# Redesigning a minibinder for a bacterial PIN domain-containing protein

The target is a bacterial PIN domain-containing protein.

Target sequence: MNILLDTHILLWAAGNPGRLSKEAHALISDPENVLYFSAASLWEIAIKRGLGRTDFEADPRLLRRGLLDNGYAELSINSAHAAALDQLPPIHKDPFDRILIAQSIVEGLVLVTADEMIGRYPGPVRLV

Starting binder: NEKEKRMKRLEKLYQRVLHLYSYSKRDVKMLEKKVKKAKKEAKKGKKGAKEKLKELEEKLKNKLGILALQKERKEKFEEKMKELASQ

Here is the predicted structure of the unmutated complex.
């Protein structure tokens, strides 16, 4: 299964795996899964870390290196992803969540998240 | 063919996971020694030793979680590669 991990799941997998649900832990450890992280998640961390958010304390450069070393594939943002935002219903306003949803739809990835609000979007979302 | 491509992908990722698992084991052992030393210092009542112990125990908890994830990944890769080789 081709999986896009949301920002909090990435942070937990890299630095605090005790926060992962059993389902998330199983998905990440399954050798048949291809794990992706988005540039949008690194951007979100950089912004929110700069704002002093305690749940976003990771250095985005070190996180990126660690994810690549663990065999995660990096997903850049392109204009097709940005254009697909227009097709999303206005369920919530978080631009980082919305671009991740758009990327999952365009690229045919399953978006894995613990956020129930994201689970309300149409598209391939796995709530964990 | 597709089976050969899957096995080659699994072997490449397995080597990364195996190296990371080995490093994680070493990190946990080093940190366990630091926690043991910090416990002795806290018992002696050294200034700041209880705060240092708390910090090290939290780091150890996180590193144990990372070790558990890498161990599960390692075992699942080994299990899958063995399954494919028997086909």
């Amino acid at each position: 299964m081709n999986i896009l991990l949301d920002t909090h799941i990435l942070l937990w997998a890299a630095g605090n795996p005790g926060r992962l649900s059993k389902e998330a832990h199983a998905l990440i450890s399954d050798p048949e899964n291809v794990l992706y992280f988005s540039a949008a998640s690194l951007w979100e961390i950089a912004i929110k870390r700069g704002l002093g958010r305690t749940d976003f304390e990771a250095d985005p450069r070190l996180l990126r290196r660690g994810l690549l070393d663990n065999g995660y594939a990096e997903l850049s943002i392109n204009s097709a992803h940005a254009a697909a935002l227009d097709q999303l219903p206005p369920i919530h306003k978080d631009p980082f969540d919305r671009i991740l949803i758009a990327q999952s739809i365009v690229e045919g990835l399953v978006l894995v998240t613990a956020d129930e609000m994201i689970g309300r979007y149409p598209g391939p979302v796995r709530l964990v | 063919n597709e089976k050969e491509k899957r096995m080659k992908r699994l072997e490449k990722l397995y080597q990364r996971v195996l190296h990371l698992y080995s490093y994680s084991k070493r990190d946990v052992k080093m940190l366990e020694k630091k926690v043991k030393k910090a416990k002795k210092e806290a018992k002696k009542g050294k200034k700041g030793a209880k705060e240092k112990l708390k910090e090290l125990e939290e780091k150890l908890k996180n590193k144990l979680g990372i070790l558990a994830l890498q161990k599960e990944r390692k075992e699942k890769f080994e299990e899958k590669m063995k399954e494919l080789a028997s086909q």

Nothing here was measured: a model predicted the structures, and its interface score was used to judge each sequence change.

## 1. Positions 9 and 76

With glycine in place of the binder's Arg9 and arginine in place of Lys76, predicted affinity decreased sharply, and no reliable pose emerged. Arg9, in the first helix, had hydrogen-bonded to the backbone of target Pro31 and Asn33, which glycine cannot reach. Lys76, in the second, had rested on target Ser29 and Pro31. The starting design remained the current lead, the parent for further swaps.

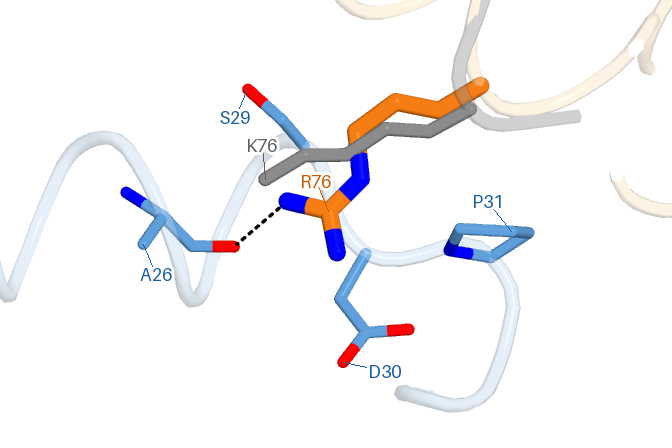
Arginine (orange) in place of Lys76 (gray), with target residues including Ser29 and Pro31 in blue. The close-ups each come from a single predicted structure, whose polar contacts are dashed; a bond that most other predictions lack is treated as absent in the text.

## 2. Positions 13 and 16

Phenylalanine in place of Leu13 and glycine in place of Arg16 ranked far worse, with no dependable pose. Both original residues had only grazed the target around Gly71, so lost contacts explain little. Glycine may have loosened the helix.

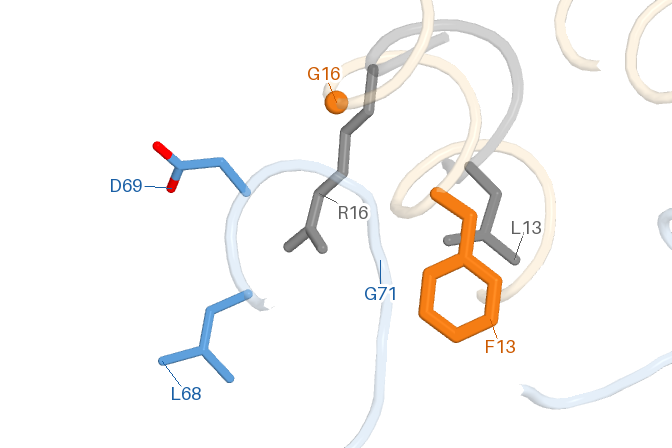
Phenylalanine at 13 and glycine at 16, near target Leu68, Asp69 and Gly71.

## 3. Positions 6 and 16

Asparagine in place of Arg6, with phenylalanine in place of Arg16, made a much poorer predicted binder that could not be placed confidently. Neutral asparagine cannot reproduce Arg6's salt bridge to target Glu32, though either swap could have been responsible.

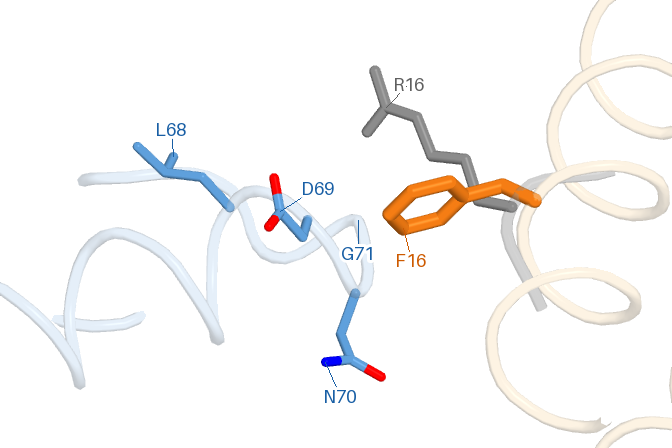
Phenylalanine at 16, laid onto the earlier pose beside target Leu68 through Gly71.

## 4. Positions 9 and 77

Phenylalanine in place of Arg9 and isoleucine in place of Phe77 left the ranking about level, and neither was kept. Phe9 traded backbone hydrogen bonds for packing on target Glu32, while Ile77 still touched target Pro31. The binder's Arg73 lost its bonds to target Asn70, but new contacts from Leu13 and Arg16 may have compensated.

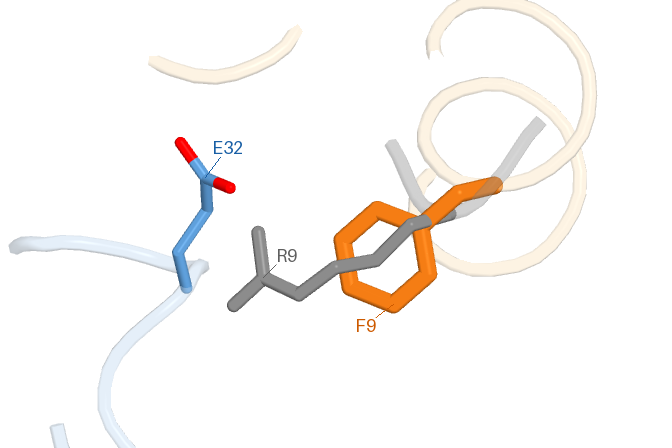
Phenylalanine in place of Arg9 near target Glu32, with the old binder laid onto the new pose.

## 5. Positions 66 and 73

The mutant with alanine in place of Ile66 and tyrosine in place of Arg73 was far inferior by the score, and its pose was uncertain. Alanine offers less surface than Ile66 had laid against target Pro17. Tyrosine probably could not mimic Arg73, which had bonded to both the backbone and side chain of target Asn70.

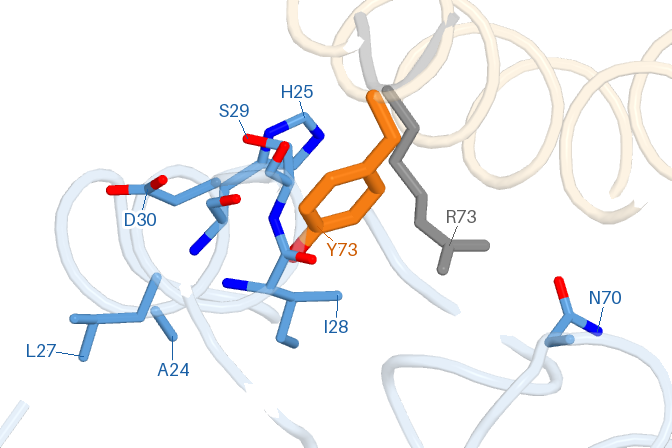
Tyrosine at 73, laid onto the earlier pose near target Ile28, Ser29 and Asn70.

## 6. Positions 16 and 20

Given glutamine in place of Arg16 and serine in place of Leu20, the binder was predicted to bind much more tightly, and it became the current lead. Gln16 hydrogen-bonded to the backbone of target Leu68, which arginine had only brushed. Ser20 exchanged leucine's packing on target Asn70 for a bond to the backbone of target Asp69.

Helix ends often expose backbone carbonyls, so this one plausibly welcomed polar partners. Ile66 also gained contact with target Ala14, while Arg73 lost its bond to target Asn70's side chain.

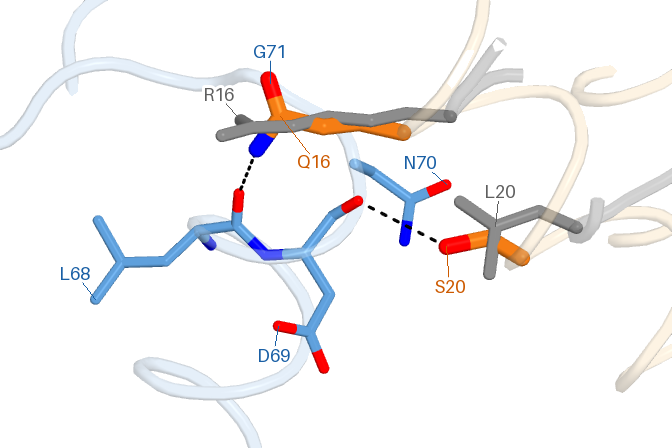
Glutamine at 16 and serine at 20, facing target Leu68 through Gly71.

## 7. Positions 13 and 16

Predicted affinity increased with valine in place of Leu13 and arginine in place of Gln16, making this the current lead. The restored arginine kept the backbone bond to target Leu68 and also packed on target Gly71. Leu13 had been resting on that glycine, whereas valine scarcely reached it. The smaller residue may have made room for arginine.

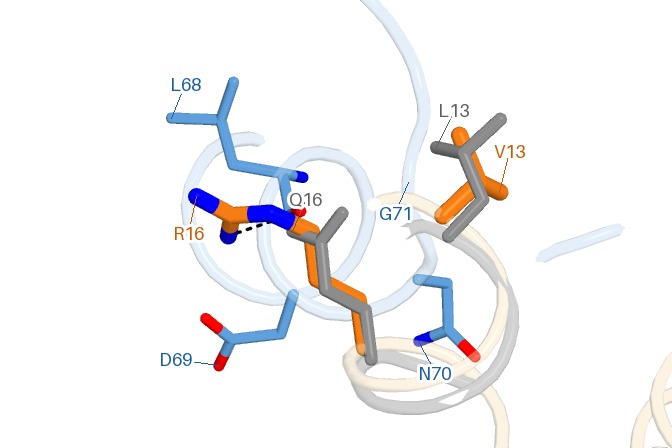
Valine at 13 and arginine at 16, beside target Leu68 through Gly71.

## 8. Positions 76 and 77

Asparagine in place of Lys76 and tyrosine in place of Phe77 made little difference to the score, so the current lead stayed. Asn76 bonded to the backbone of target Ser29, where lysine had bonded to the side chain. Both positions still packed on target Pro31.

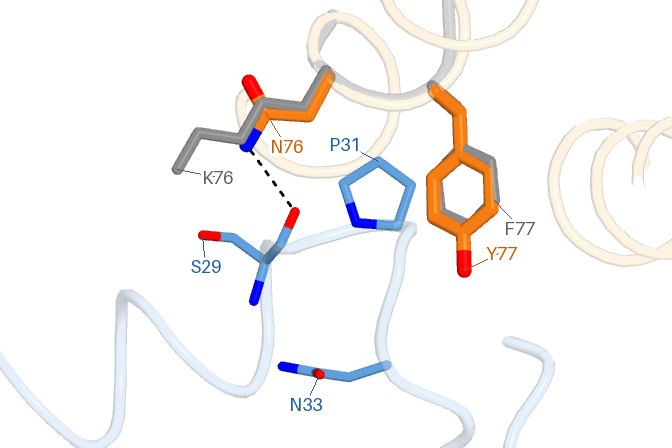
Asparagine at 76 and tyrosine at 77, near target Ser29, Pro31 and Asn33.

## 9. Positions 16 and 69

Asparagine in place of Arg16, together with isoleucine in place of Leu69, ranked far worse. The short Asn16 touched target Asp69 and Gly71 but missed the bond to target Leu68. Leu69 had packed on target His25 and Ile28; isoleucine, which branches nearer the backbone, kept only His25. Ile66 also lost contact with target Gly15.

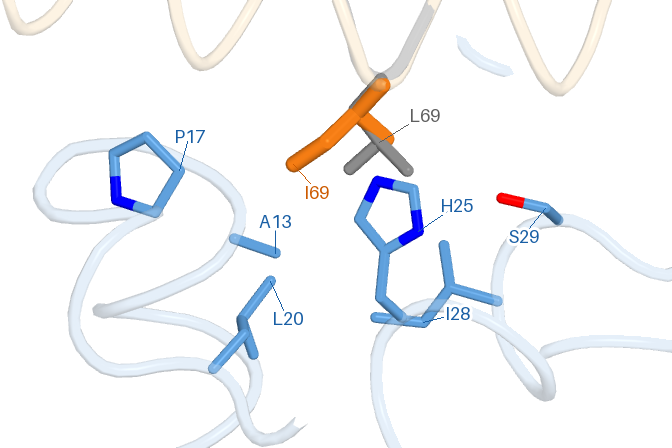
Isoleucine in place of Leu69, near target Pro17, His25 and Ile28.

## 10. Positions 17 and 69

Proline in place of Val17 and valine in place of Leu69 caused a large decrease in predicted affinity, leaving no trustworthy pose. Val17 had hardly touched the target, but proline tends to break helices. Valine at 69 may also have been too short to reach target Ile28.

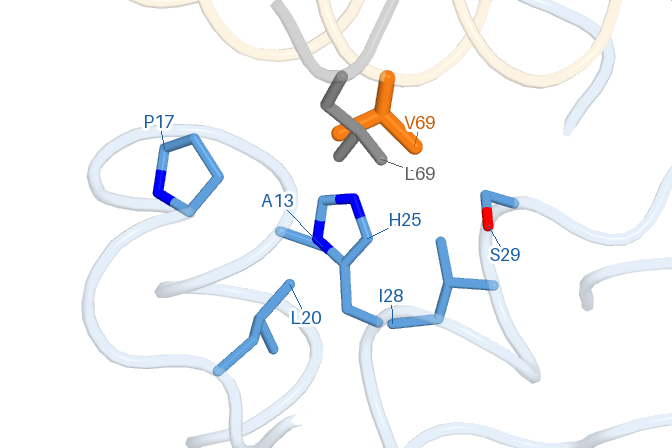
Valine in place of Leu69, near target His25 and Ile28.

## 11. Positions 9 and 80

With lysine in place of Arg9 and glycine in place of Lys80, the mutant was predicted to bind more weakly. Neither new residue held a steady target contact. Gone were Arg9's backbone bond to target Pro31, Lys80's packing on that loop, and its salt bridge to target Glu32.

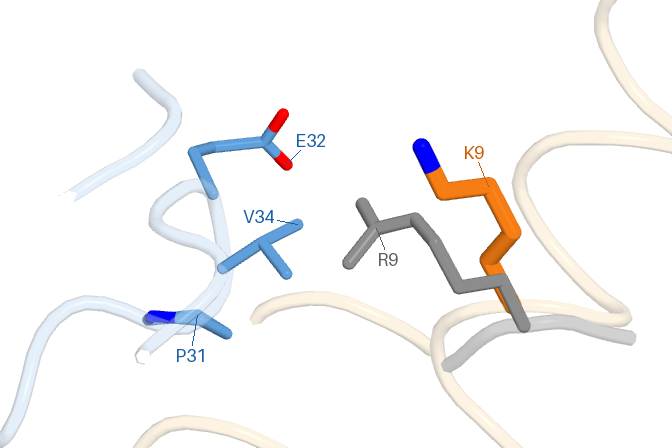
Lysine in place of Arg9, near target Pro31, Glu32 and Val34.

## 12. Positions 6 and 80

Alanine in place of Arg6 and arginine in place of Lys80 scored on a par with the current lead and were set aside. Position 6 lost its salt bridge to target Glu32, while Arg80 preserved lysine's bridge and packing. One positive partner for that glutamate may have sufficed.

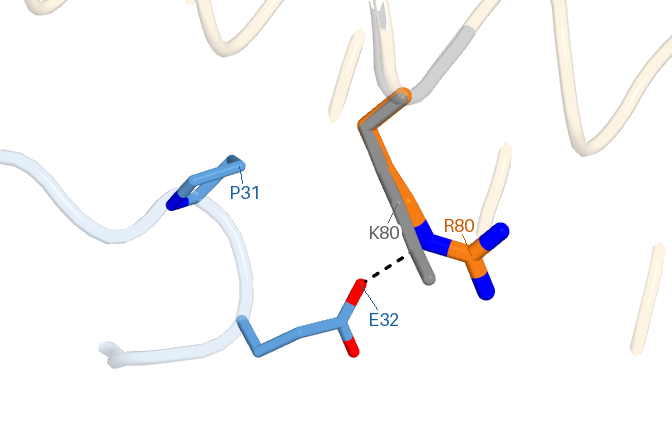
Arginine in place of Lys80, beside target Pro31 and Glu32.

## 13. Positions 20 and 65

Predicted affinity held steady with alanine in place of Ser20 and asparagine in place of Gly65, and the current lead stood. Ala20 gave up the bond to target Asp69 and packed on target Asn70, while Asn65 settled against target Pro17. Small size may matter more at 20 than hydrogen bonding, unless Asn65 masked a loss.

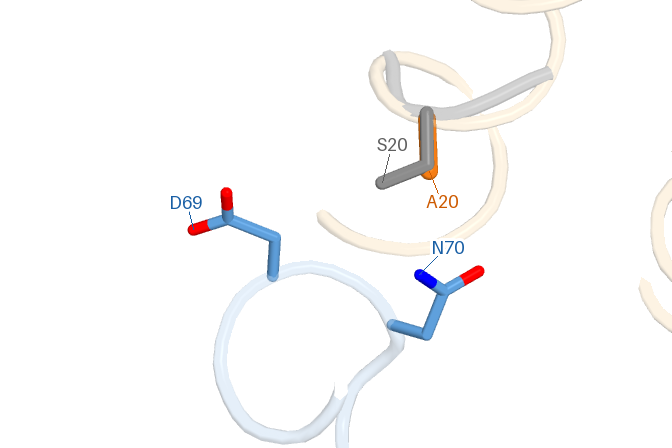
Alanine in place of Ser20, next to target Asp69 and Asn70.

## 14. Positions 16 and 73

Asparagine in place of Arg16 and lysine in place of Arg73 produced a far poorer predicted binder. Asn16 again missed the bond to target Leu68. Arg73 had bridged the backbones of target Ile28 and Asn70, but lysine, with one amino group instead of a broad guanidinium, merely packed on target Ser29. Arg9's backbone bond disappeared too.

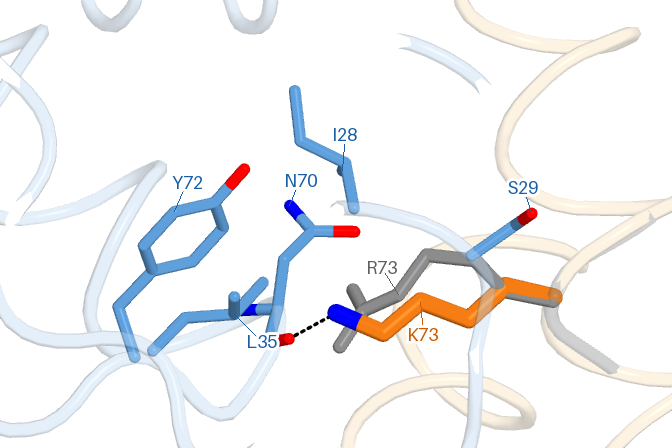
Lysine in place of Arg73, near target Ile28, Ser29 and Asn70.

## 15. Positions 69 and 80

A mutant carrying isoleucine in place of Leu69 and histidine in place of Lys80 was inferior by the score. Ile69 again lost target Ile28, and His80 reduced the salt bridge with target Glu32 to a hydrogen bond. Glu72 and Lys76 lost their bonds to target Ser29, which a new bond from Asn62 to target Gly15 apparently did not offset.

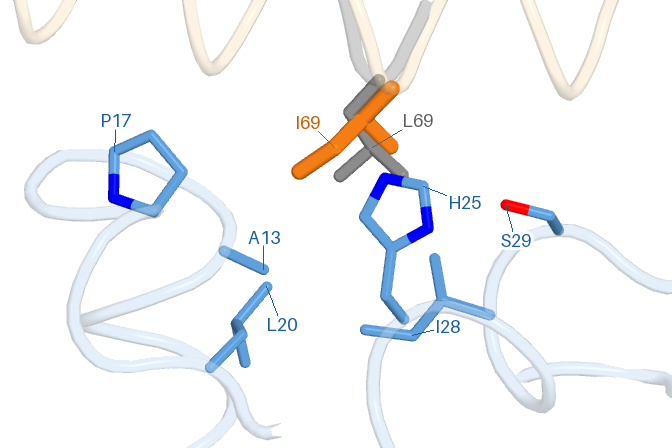
Isoleucine at 69, near target Ala13, His25 and Ile28.

## 16. Positions 6 and 16

Tyrosine in place of Arg6 and leucine in place of Arg16 ranked much like the current lead, which was retained. Tyr6 hydrogen-bonded to target Glu32 instead of forming a salt bridge. Leu16 packed on target Asp69 and Gly71 without bonding to target Leu68, so that bond appeared dispensable. Asparagine had made similar contacts in much weaker predicted binders, a difference these contacts leave unexplained.

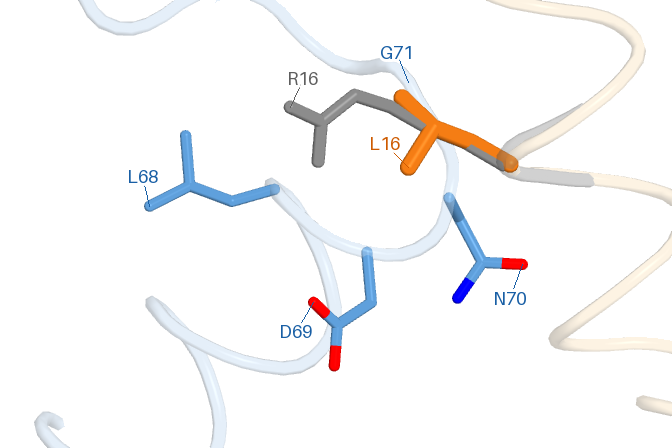
Leucine in place of Arg16, beside target Leu68 through Gly71.

## 17. Positions 13 and 16

Tryptophan in place of Val13 and histidine in place of Arg16 ranked much worse, with no convincing pose. Two rigid rings may have crowded the space by target Gly71, where a small valine and a flexible arginine had fitted.

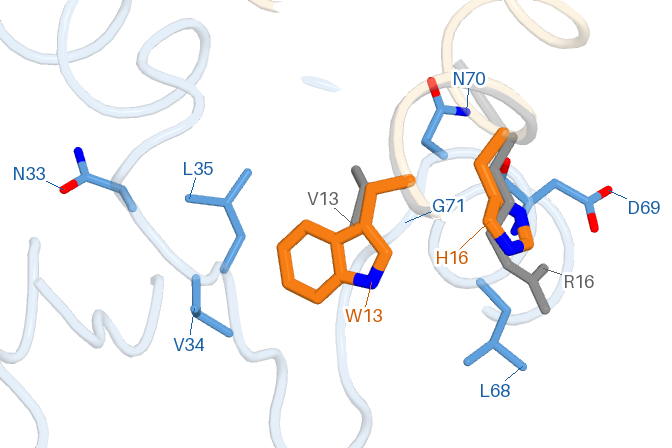
Tryptophan at 13 and histidine at 16, near target Val34, Leu68 and Gly71.

## 18. Positions 32 and 77

Lysine in place of the binder's Glu32 and tyrosine in place of Phe77 left predicted affinity essentially unchanged, and neither was adopted. Position 32 had no lasting target contact with either charge. Tyrosine's ring covered target Pro31 as phenylalanine's had.

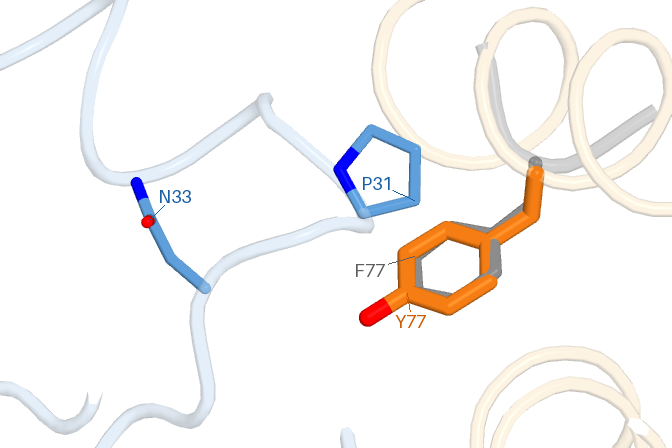
Tyrosine in place of Phe77, near target Pro31 and Asn33.

## 19. Positions 66 and 72

Valine in place of Ile66 and lysine in place of Glu72 gave a comparable predicted binder that did not displace the current lead. Val66 kept target Gly15 and Pro17 but lost Ala14, and Lys72 lacked glutamate's hydrogen bonds to target His25 and Ser29. New packing by Leu69 on target Ala13 and Arg73 on target Ile28 may have balanced this.

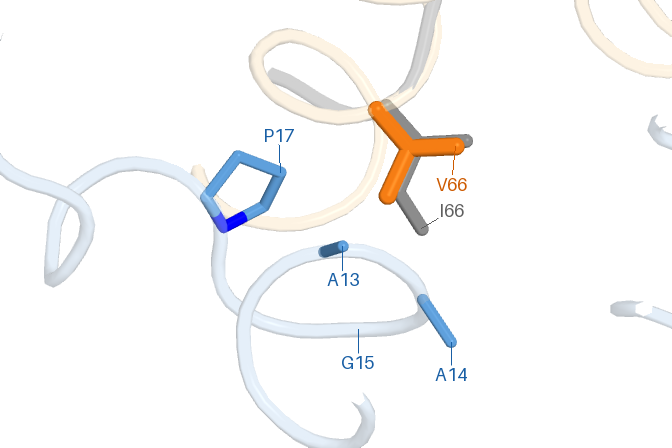
Valine in place of Ile66, near target Ala13, Ala14, Gly15 and Pro17.

## What the predictions favor

Mutant 7 was the best design, with a confidently modelled interface. It ranked far better than the start, yet differed only by valine in place of Leu13 and serine in place of Leu20.

Final binder: NEKEKRMKRLEKVYQRVLHSYSYSKRDVKMLEKKVKKAKKEAKKGKKGAKEKLKELEEKLKNKLGILALQKERKEKFEEKMKELASQ

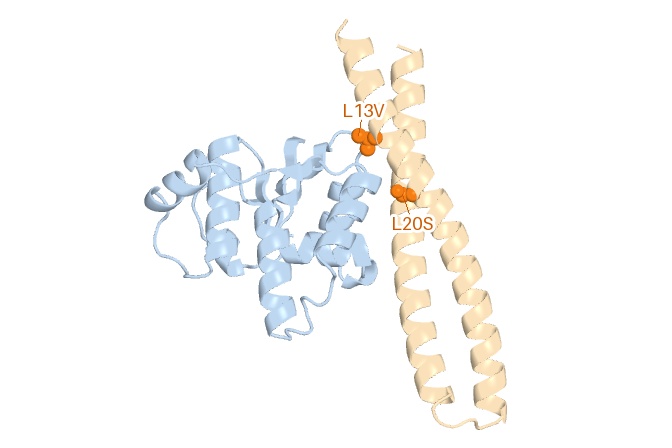
The final complex, with the target pale blue, the binder pale orange and the changed side chains as orange spheres.

Because swaps came in pairs, the preferences at single positions are inferences. Facing target Leu68 through Gly71, the predictions favor valine at binder position 13 and a small serine or alanine at 20. Arginine suits 16, though glutamine and leucine also appeared in well-ranked designs.

On the binder's second helix, they favor isoleucine or valine at 66 against target Pro17, leucine at 69 reaching target Ile28, and arginine at 73 bridging the backbones of target Ile28 and Asn70. Target Pro31 suits a hydrophobic partner at 77, and target Glu32 a lysine or arginine at 80. Positions 6, 72 and 76 looked more flexible.

The choices to avoid, all seen only in poorer predicted binders, are aromatic rings at 13 or 16, asparagine at 16, isoleucine or valine at 69, replacements for Arg73, and glycine or proline introduced into the contacting helices.